The starting design is an antibody Fv directed at Rpo4, a subunit of DNA-directed RNA polymerase from the TACK group of archaea. Modelling gives it no reliable placement on this target, so its contacts cannot be assigned. All structures and changes in binding described here are computed predictions rather than measurements.

Target sequence: MPKKIVECKEATISAVKEFLEKLKESVELSPMQRVTLDYASKLAKLPSEKAEALVSKLVEEFKLSRFTAVQIANILPQTIEELRTLLVVEGRIFLTSELEKMLSIIKEFSE

Starting design: VH: QVQLVQSGAEVKKPGASVKVSCKASGYTFTFLIIHWVRQAPGQGLEWMGRIKFDNGDTKYAPRLQDRVTMTRDTSTSTVYMELSSLRSEDTAVYYCARRGLDLRIYWGQGTTVTVSS VL: DVVMTQSPLSLPVTLGQPASISCKSSQSYLDSDGLAYLNWFQQRPGQSPRRLIYWTSFRVSGVPDRFSGSGSGTDFTLKISRVEAEDVGVYYCMQSIQGLRTFGQGTRLEIK

Backbone model:
């Protein structure tokens, strides 16, 4: 019988990667879990803790939804245009100065 | 609240080597990057290089590249900076530093290295 | 190699007056969107350095708004709108180009 969902929260790709890497130490991964780990390993750009810190800072400082902040942490946009594309779902307009500040924070976390 | 605790002061003769340690305590990030910066008495800051804790990748200032080596020990959460062929001009306070998630820079307490004949 | 040249090297200022510190880089480097990785640090007497400004103009949390950074290309400026007694110290610019970091020589700010 399927388990009841108590809470669902967006996870960064690197959080998924690190979770499955740890799980693999104790159990054999299912075929689907192995495919998921392979994709997460190829796509993750930041360590999980650093990605989560970036998510938290974006939510706190710019009042972004967690969904958008997680997408930013996964993709790490490097240009204003890329950043605008990810912000469309927020349904509001951001000043250029806000976007520049947001991008500088993203770049600080990228290295 | 990661703290960087450095090894104690050293007195060395010209031509010797010095190895300064920097231990990260409190917690460790797998992505920790430690920078080394020195400051001679009454002088400015000089960046020496950095080491990535997770894979040991290093980058050194070109001026010091031939004499500096940085290593890390993952089991003790410690990085090391070794400077060889010491000269009196290497007399300085040596700092390790890291960037916090709050974008502040956190510094070790500094290690005084004195090179004298 | 990049050389960062600060001016003035010594800056006596009357309390409450503005101060301005120049930093010039021997090489121009801008990110793909025109941002320069230029930092400003403050070192108070007897203390380790403190980052004030990152990416040319953005204040680190907790830095008073009387500090501002500006510039582009090779020319950067740190301004203090009204100097306070606690601002005494040495100020350094630092640029990162391709992972190599270079400090300026420092500017000593003193109260007249």
């Amino acid at each position: 019988m399927p388990k009841k969902i108590v809470e669902c929260k967006e996870a960064t790709i690197s959080a998924v990667k690190e979770f499955l890497e740890k799980l693999k130490e104790s159990v054999e991964l299912s075929p689907m879990q192995r495919v998921t780990l392979d994709y997460a390993s190829k796509l993750a750009k930041l360590p999980s803790e650093k990605a989560e810190a970036l998510v938290s800072k974006l939510v706190e400082e710019f009042k972004l939804s967690r969904f958008t902040a997680v997408q930013i942490a996964n993709i790490l946009p490097q240009t204003i245009e890329e950043l605008r594309t990810l912000l469309v779902v927020e349904g509001r307009i951001f000043l250029t100065s806000e976007l520049e500040k947001m991008l500088s924070i993203i770049k600080e976390f990228s290295e | 609240q990661v703290q960087l605790v450095q090894s104690g002061a050293e007195v060395k003769k010209p031509g010797a080597s010095v190895k300064v340690s920097c231990k990260a305590s409190g917690y460790t990030f797998t992505f920790l990057i430690i920078h080394w910066v020195r400051q001679a008495p009454g002088q400015g800051l000089e960046w020496m290089g950095r080491i990535k804790f997770d894979n040991g990748d290093t980058k050194y200032a070109p001026r010091l590249q031939d004499r500096v080596t940085m290593t890390r020990d993952t089991s003790t959460s410690t990085v090391y900076m070794e400077l060889s062929s010491l000269r009196s001009e290497d007399t300085a306070v040596y700092y390790c530093a890291r960037r916090g998630l709050d974008l502040r820079i956190y510094w070790g307490q500094g290690t005084t290295v004195t090179v004298s004949s | 190699d990049v050389v960062m040249t600060q001016s003035p090297l010594s800056l006596p200022v009357t309390l409450g007056q503005p101060a301005s510190i120049s930093c010039k880089s021997s090489q121009s480097y801008l990110d793909s969107d025109g941002l320069a990785y230029l930092n400003w640090f403050q070192q108070r007497p007897g203390q380790s350095p403190r980052r004030l400004i990152y990416w040319t103009s953005f204040r680190v949390s907790g830095v008073p708004d009387r500090f501002s950074g500006s510039g582009s290309g090779t020319d950067f400026t740190l301004k203090i709108s009204r100097v306070e007694a606690e601002d005494v110290g040495v100020y350094y610019c630092m640029q990162s180009i391709q992972g190599l970091r270079t400090f300026g020589q420092g500017t000593r700010l003193e109260i007249k």

Residues are numbered sequentially along each chain, not by an antibody convention. Each trial modifies the best design so far, called the parent, and is compared with it.

## Trial 1: heavy-chain L101I

The heavy-chain L101I variant, modelled in complex with the target, is seemingly a weaker binder. Isoleucine keeps this CDR-H3 position hydrophobic while moving the side-chain branch closer to the backbone. Neither design is placed reliably, so contacts cannot explain the loss, and the starting design remains the parent.

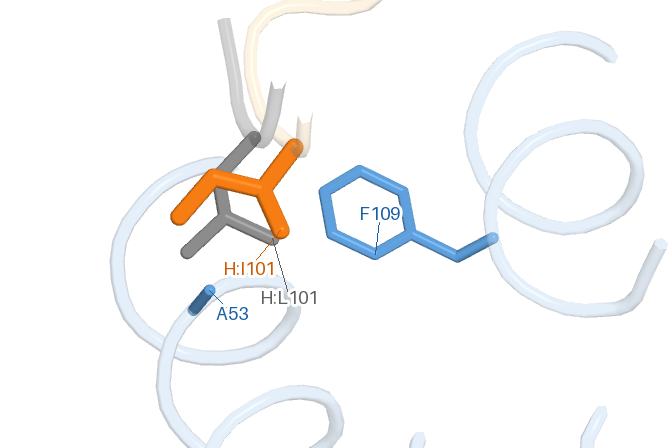
Heavy-chain L101I, with the old side chain in gray, the new one in orange and target residues A53 and F109 in blue. In every panel, a dashed line is a polar contact in that particular model; the description keeps to bonds found in a majority of the models.

## Trial 2: light-chain L35W+F58Y

In our computational screen, light-chain L35W+F58Y is predicted to weaken binding. The pair puts a bulky indole in CDR-L1 and adds a hydroxyl to a CDR-L2 ring. The binding geometry stays uncertain, and the two effects cannot be separated. Both substitutions are dropped.

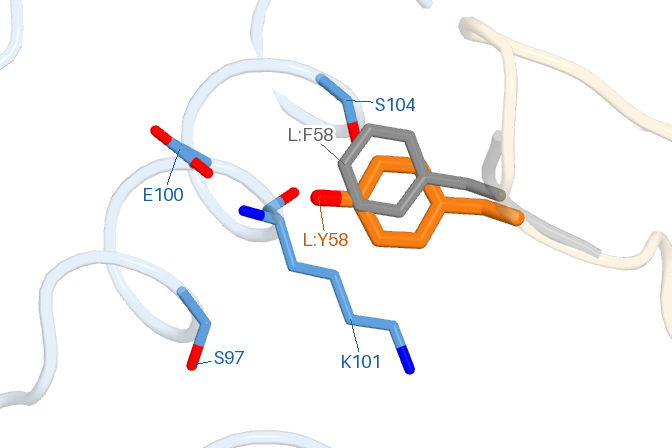
Light-chain F58Y with target residues S97, E100, K101 and S104.

## Trial 3: light-chain D31S

When light-chain D31S is introduced, the predicted complex is weaker. Serine removes a negative charge from CDR-L1, which suggests that the carboxylate is useful, although neither structure is dependable enough to identify a partner. The aspartate stays.

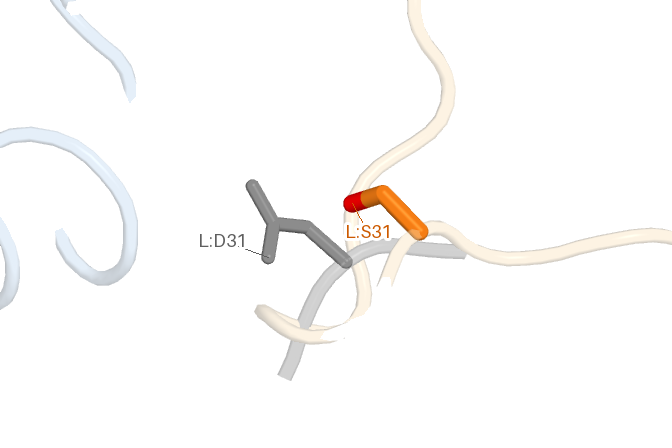
Light-chain D31S, with the old binder superimposed on the new pose and no target residue near enough to draw.

## Trial 4: light-chain S57K

Modelled with the target, the light-chain S57K variant appears to be a far stronger binder. Where the serine-bearing parent has no settled placement, this variant adopts a defined one, with its CDR-L2 lysine forming a salt bridge to target E100. A long, positive side chain plausibly anchors the Fv at this acidic spot on the helix. The variant becomes the parent.

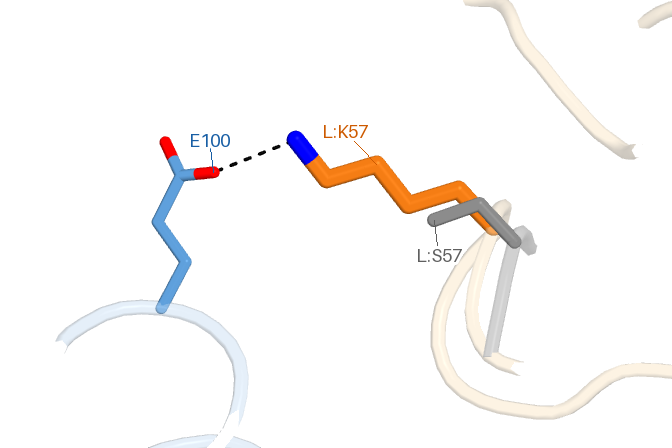
Light-chain S57K with target residue E100.

## Trial 5: heavy-chain F29Y

Heavy-chain F29Y is predicted to leave binding essentially unchanged. The CDR-H1 phenylalanine has no consistent contact with the target, whereas tyrosine rests against target E49. The added contact apparently contributes little, and the substitution is not retained.

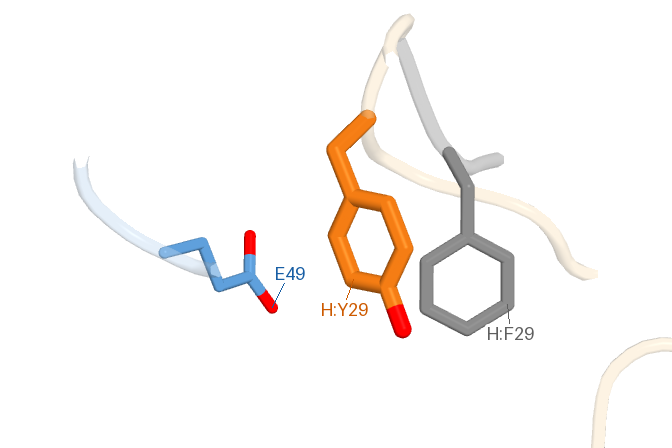
Heavy-chain F29Y with target residue E49.

## Trial 6: heavy-chain F31W

When heavy-chain F31W is introduced, the modelled complex is tighter. Both aromatic residues at this CDR-H1 position lie against target P47 and K50, but the larger indole probably covers the proline ring and the lysine's hydrocarbon stem more fully. Heavy-chain I33 also gains a contact with target E111. The tryptophan is carried forward alongside light-chain S57K.

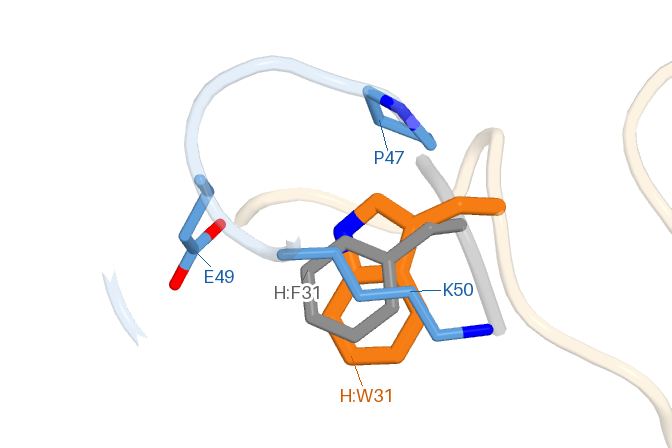
Heavy-chain F31W with target residues P47, E49 and K50.

## Trial 7: heavy-chain W31F + light-chain D31Q

The variant carrying heavy-chain W31F + light-chain D31Q is, as modelled, a weaker binder. The restored phenylalanine keeps target P47 but loses K50. In CDR-L1, aspartate packs against target K107 and forms a salt bridge with it, whereas neutral glutamine only grazes it.

Heavy-chain I33 and L101 also lose their respective contacts with target E111 and K50, while light-chain Y37 gains one with E111. Either substitution could account for the decline, and neither is kept.

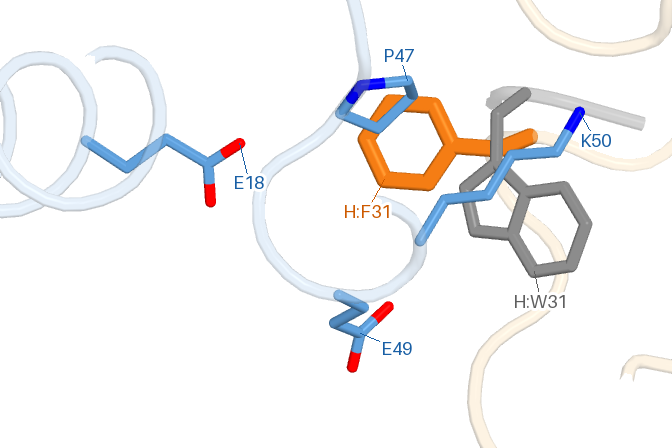
Heavy-chain W31F with target residues E18, P47, E49 and K50.

## Trial 8: light-chain D31G

Our screen predicts that light-chain D31G weakens binding. Glycine gives up both the packing and the salt bridge with target K107, and light-chain Y37 no longer packs against target E108. A new hydrogen bond from heavy-chain Y27 to target E49 does not appear to compensate. Together with the serine and glutamine variants, this suggests a need for negative charge opposite target K107. The parent is unchanged.

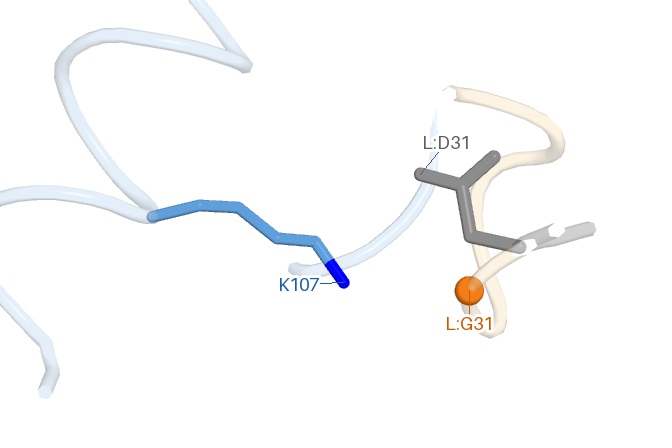
Light-chain D31G with target residue K107.

## Trial 9: light-chain D33N+Y37F

With light-chain D33N+Y37F, both in CDR-L1, the computed complex is about as tight as before. The aspartate contacts target T79, I80 and L103 and hydrogen-bonds to the I80 backbone, while asparagine retains only L103. The tyrosine packs against and hydrogen-bonds to target E108, while phenylalanine, lacking the hydroxyl, lies against E111 instead. Heavy-chain I33 loses its contact with target E111. The contacts do not explain why these losses cost so little, and the pair is not adopted.

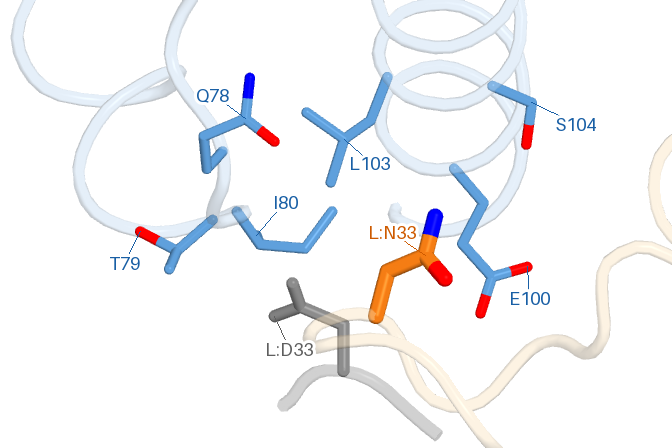
Light-chain D33N with target residues Q78, T79, I80, E100, L103 and S104.

## Trial 10: heavy-chain R99T

In the modelled complex, the heavy-chain R99T variant seems to bind more weakly. The CDR-H3 arginine packs against target E108 and E111, forms salt bridges with both and hydrogen-bonds to the E108 backbone. Threonine, short and uncharged, merely brushes E108. Those interactions seem to outweigh any repulsion between the arginine and nearby target K50, and arginine is retained.

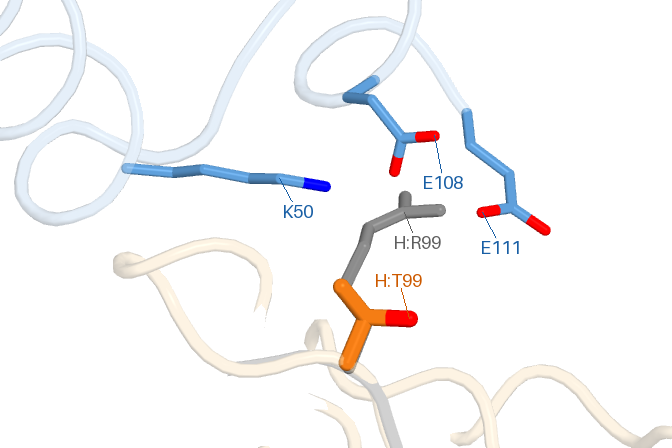
Heavy-chain R99T with target residues K50, E108 and E111.

## Trial 11: heavy-chain R99Y

In the screen, heavy-chain R99Y is predicted to weaken binding. Despite its size, tyrosine replaces the arginine's network with only marginal contact at target E108, although light-chain S32 gains a hydrogen bond to the backbone of target Q78. With both a small and a large neutral residue falling short, positive charge is the likely requirement. The parent stands.

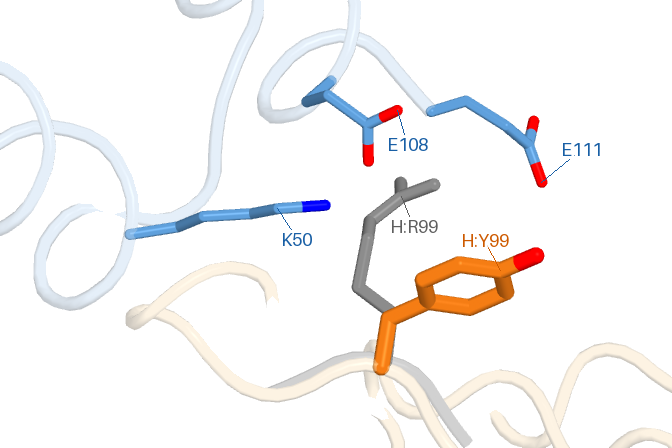
Heavy-chain R99Y with target residues K50, E108 and E111.

## Trial 12: heavy-chain Y27F

When heavy-chain Y27F is introduced, predicted binding is much the same. This CDR-H1 tyrosine only just reaches target E49 in the parent, and phenylalanine makes no persistent contact, so there is presumably little to lose with the hydroxyl. The tyrosine stays.

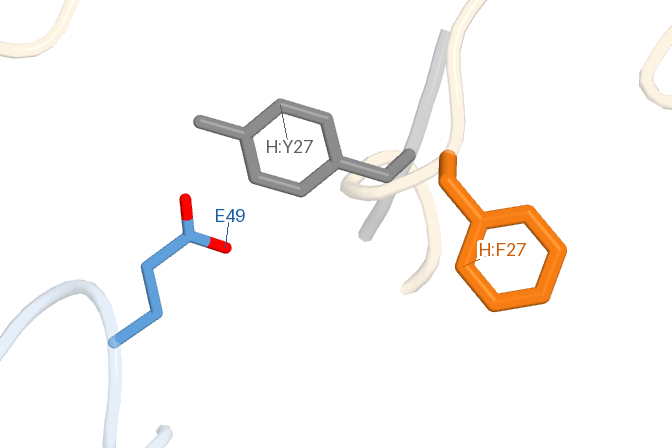
Heavy-chain Y27F with target residue E49.

## Trial 13: heavy-chain L103P

The heavy-chain L103P variant, modelled with the target, is seemingly a far weaker binder. The CDR-H3 leucine sits against target E108 and F109, but with proline the Fv can no longer be placed reliably. Proline has less hydrophobic reach, restricts the backbone and lacks an amide hydrogen, so it may disturb both packing and loop shape. It is discarded.

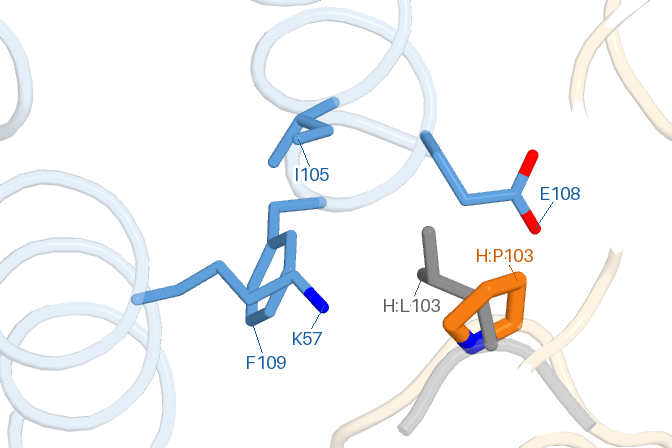
Heavy-chain L103P with target residues K57, I105, E108 and F109.

## Trial 14: heavy-chain L101F + light-chain Y37R

Our screen predicts that heavy-chain L101F + light-chain Y37R strengthens binding. In CDR-H3, phenylalanine keeps the leucine's contacts with target K50 and A53 and extends to E49 and F109. In CDR-L1, arginine exchanges the tyrosine's hydrogen bond and packing at target E108 for salt bridges with E108 and E111. Heavy-chain I33 loses contact with target E111.

Broader aromatic packing and better charge complementarity are both plausible causes, but neither substitution is tested alone. Both pass into the new parent.

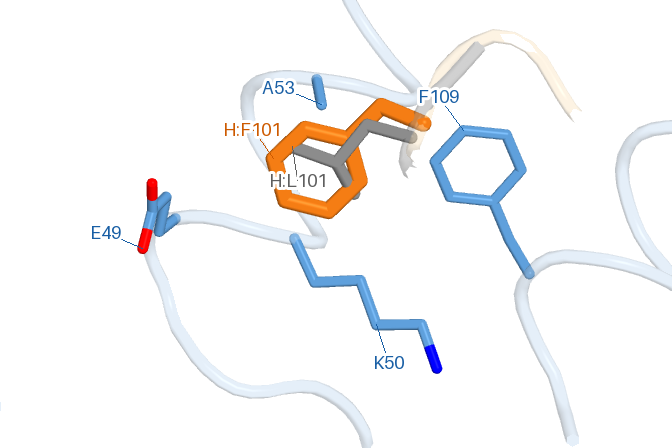
Heavy-chain L101F with target residues E49, K50, A53 and F109.

## Trial 15: heavy-chain R99Q + light-chain Y54E

When heavy-chain R99Q + light-chain Y54E is introduced, the predicted complex is far weaker. In the parent, the arginine pairs with target E108 and E111, and the framework tyrosine lies across target S104, I105 and E108. The variant has no dependable binding geometry. Removing a positive charge and replacing a ring with a carboxylate probably both suit this acidic region poorly, though their shares are unknown. Neither is kept.

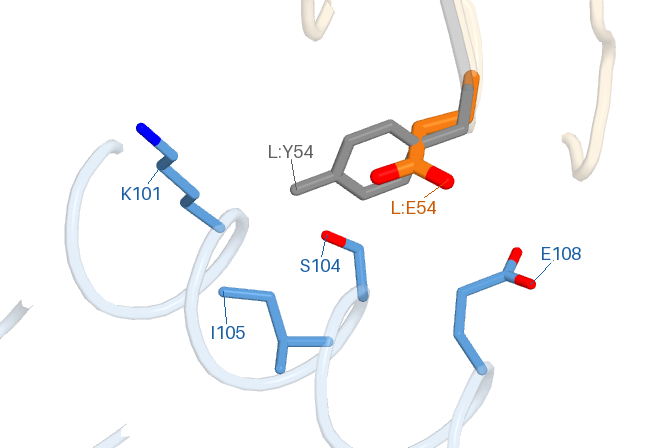
Light-chain Y54E with target residues K101, S104, I105 and E108.

## Trial 16: light-chain R101H

Modelled in complex with the target, the light-chain R101H variant is seemingly no different as a binder. The CDR-L3 arginine forms a salt bridge with target E111, whereas histidine makes no lasting contact. The bridge may be redundant, since heavy-chain R99 and light-chain R37 engage the same glutamate, or a new hydrogen bond from light-chain S32 to target K107 may offset its loss. The parent is retained.

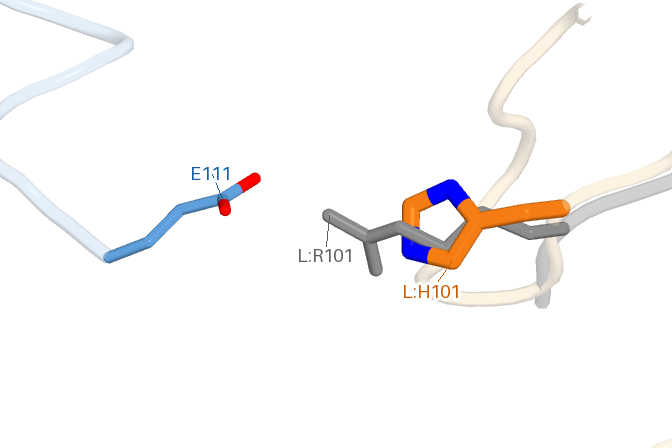
Light-chain R101H with target residue E111.

## The resulting design and its interface

The best design is that of trial 14, which carries heavy-chain F31W+L101F and light-chain Y37R+S57K. It has a confidently modelled interface and is predicted to bind far better than the starting design.

Final design: VH: QVQLVQSGAEVKKPGASVKVSCKASGYTFTWLIIHWVRQAPGQGLEWMGRIKFDNGDTKYAPRLQDRVTMTRDTSTSTVYMELSSLRSEDTAVYYCARRGFDLRIYWGQGTTVTVSS VL: DVVMTQSPLSLPVTLGQPASISCKSSQSYLDSDGLARLNWFQQRPGQSPRRLIYWTKFRVSGVPDRFSGSGSGTDFTLKISRVEAEDVGVYYCMQSIQGLRTFGQGTRLEIK

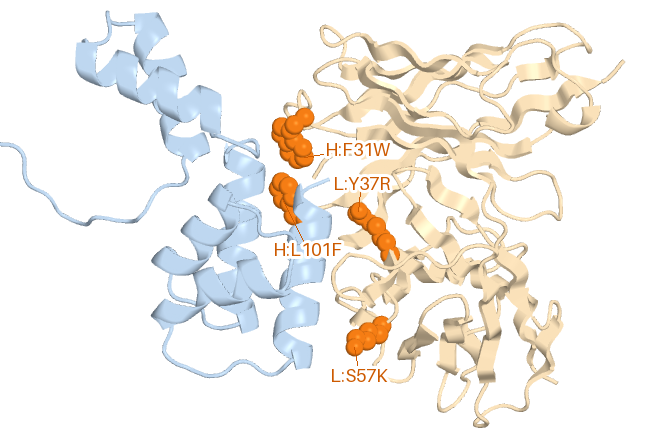
The whole final complex, with the target in pale blue, the binder in pale orange and the side chains that differ from the start as orange spheres.

The predictions favor a binder that matches the charges along the target's C-terminal helix and tail. This means a lysine at light-chain position 57 for target E100, an aspartate at light-chain position 31 for target K107, and an arginine at heavy-chain position 99 for target E108 and E111. Light-chain R37, favored as part of a pair, engages the same two glutamates, and light-chain R51 adds a bridge to target E108.

Around these charges, the models favor large aromatic or hydrophobic side chains. Heavy-chain W31 covers target P47 and K50, heavy-chain F101 spans target E49, K50, A53 and F109, and heavy-chain L103 meets target K57, E108 and F109. Light-chain Y54, W55 and F58 line the helix around target S104.

The changes to avoid are neutral residues at heavy-chain position 99 or light-chain position 31, proline at heavy-chain position 103, isoleucine at heavy-chain position 101 and, less certainly, an acid at light-chain position 54. Extra contact between CDR-H1 and target E49, or a further salt bridge to an already paired target E111, is expected to add little.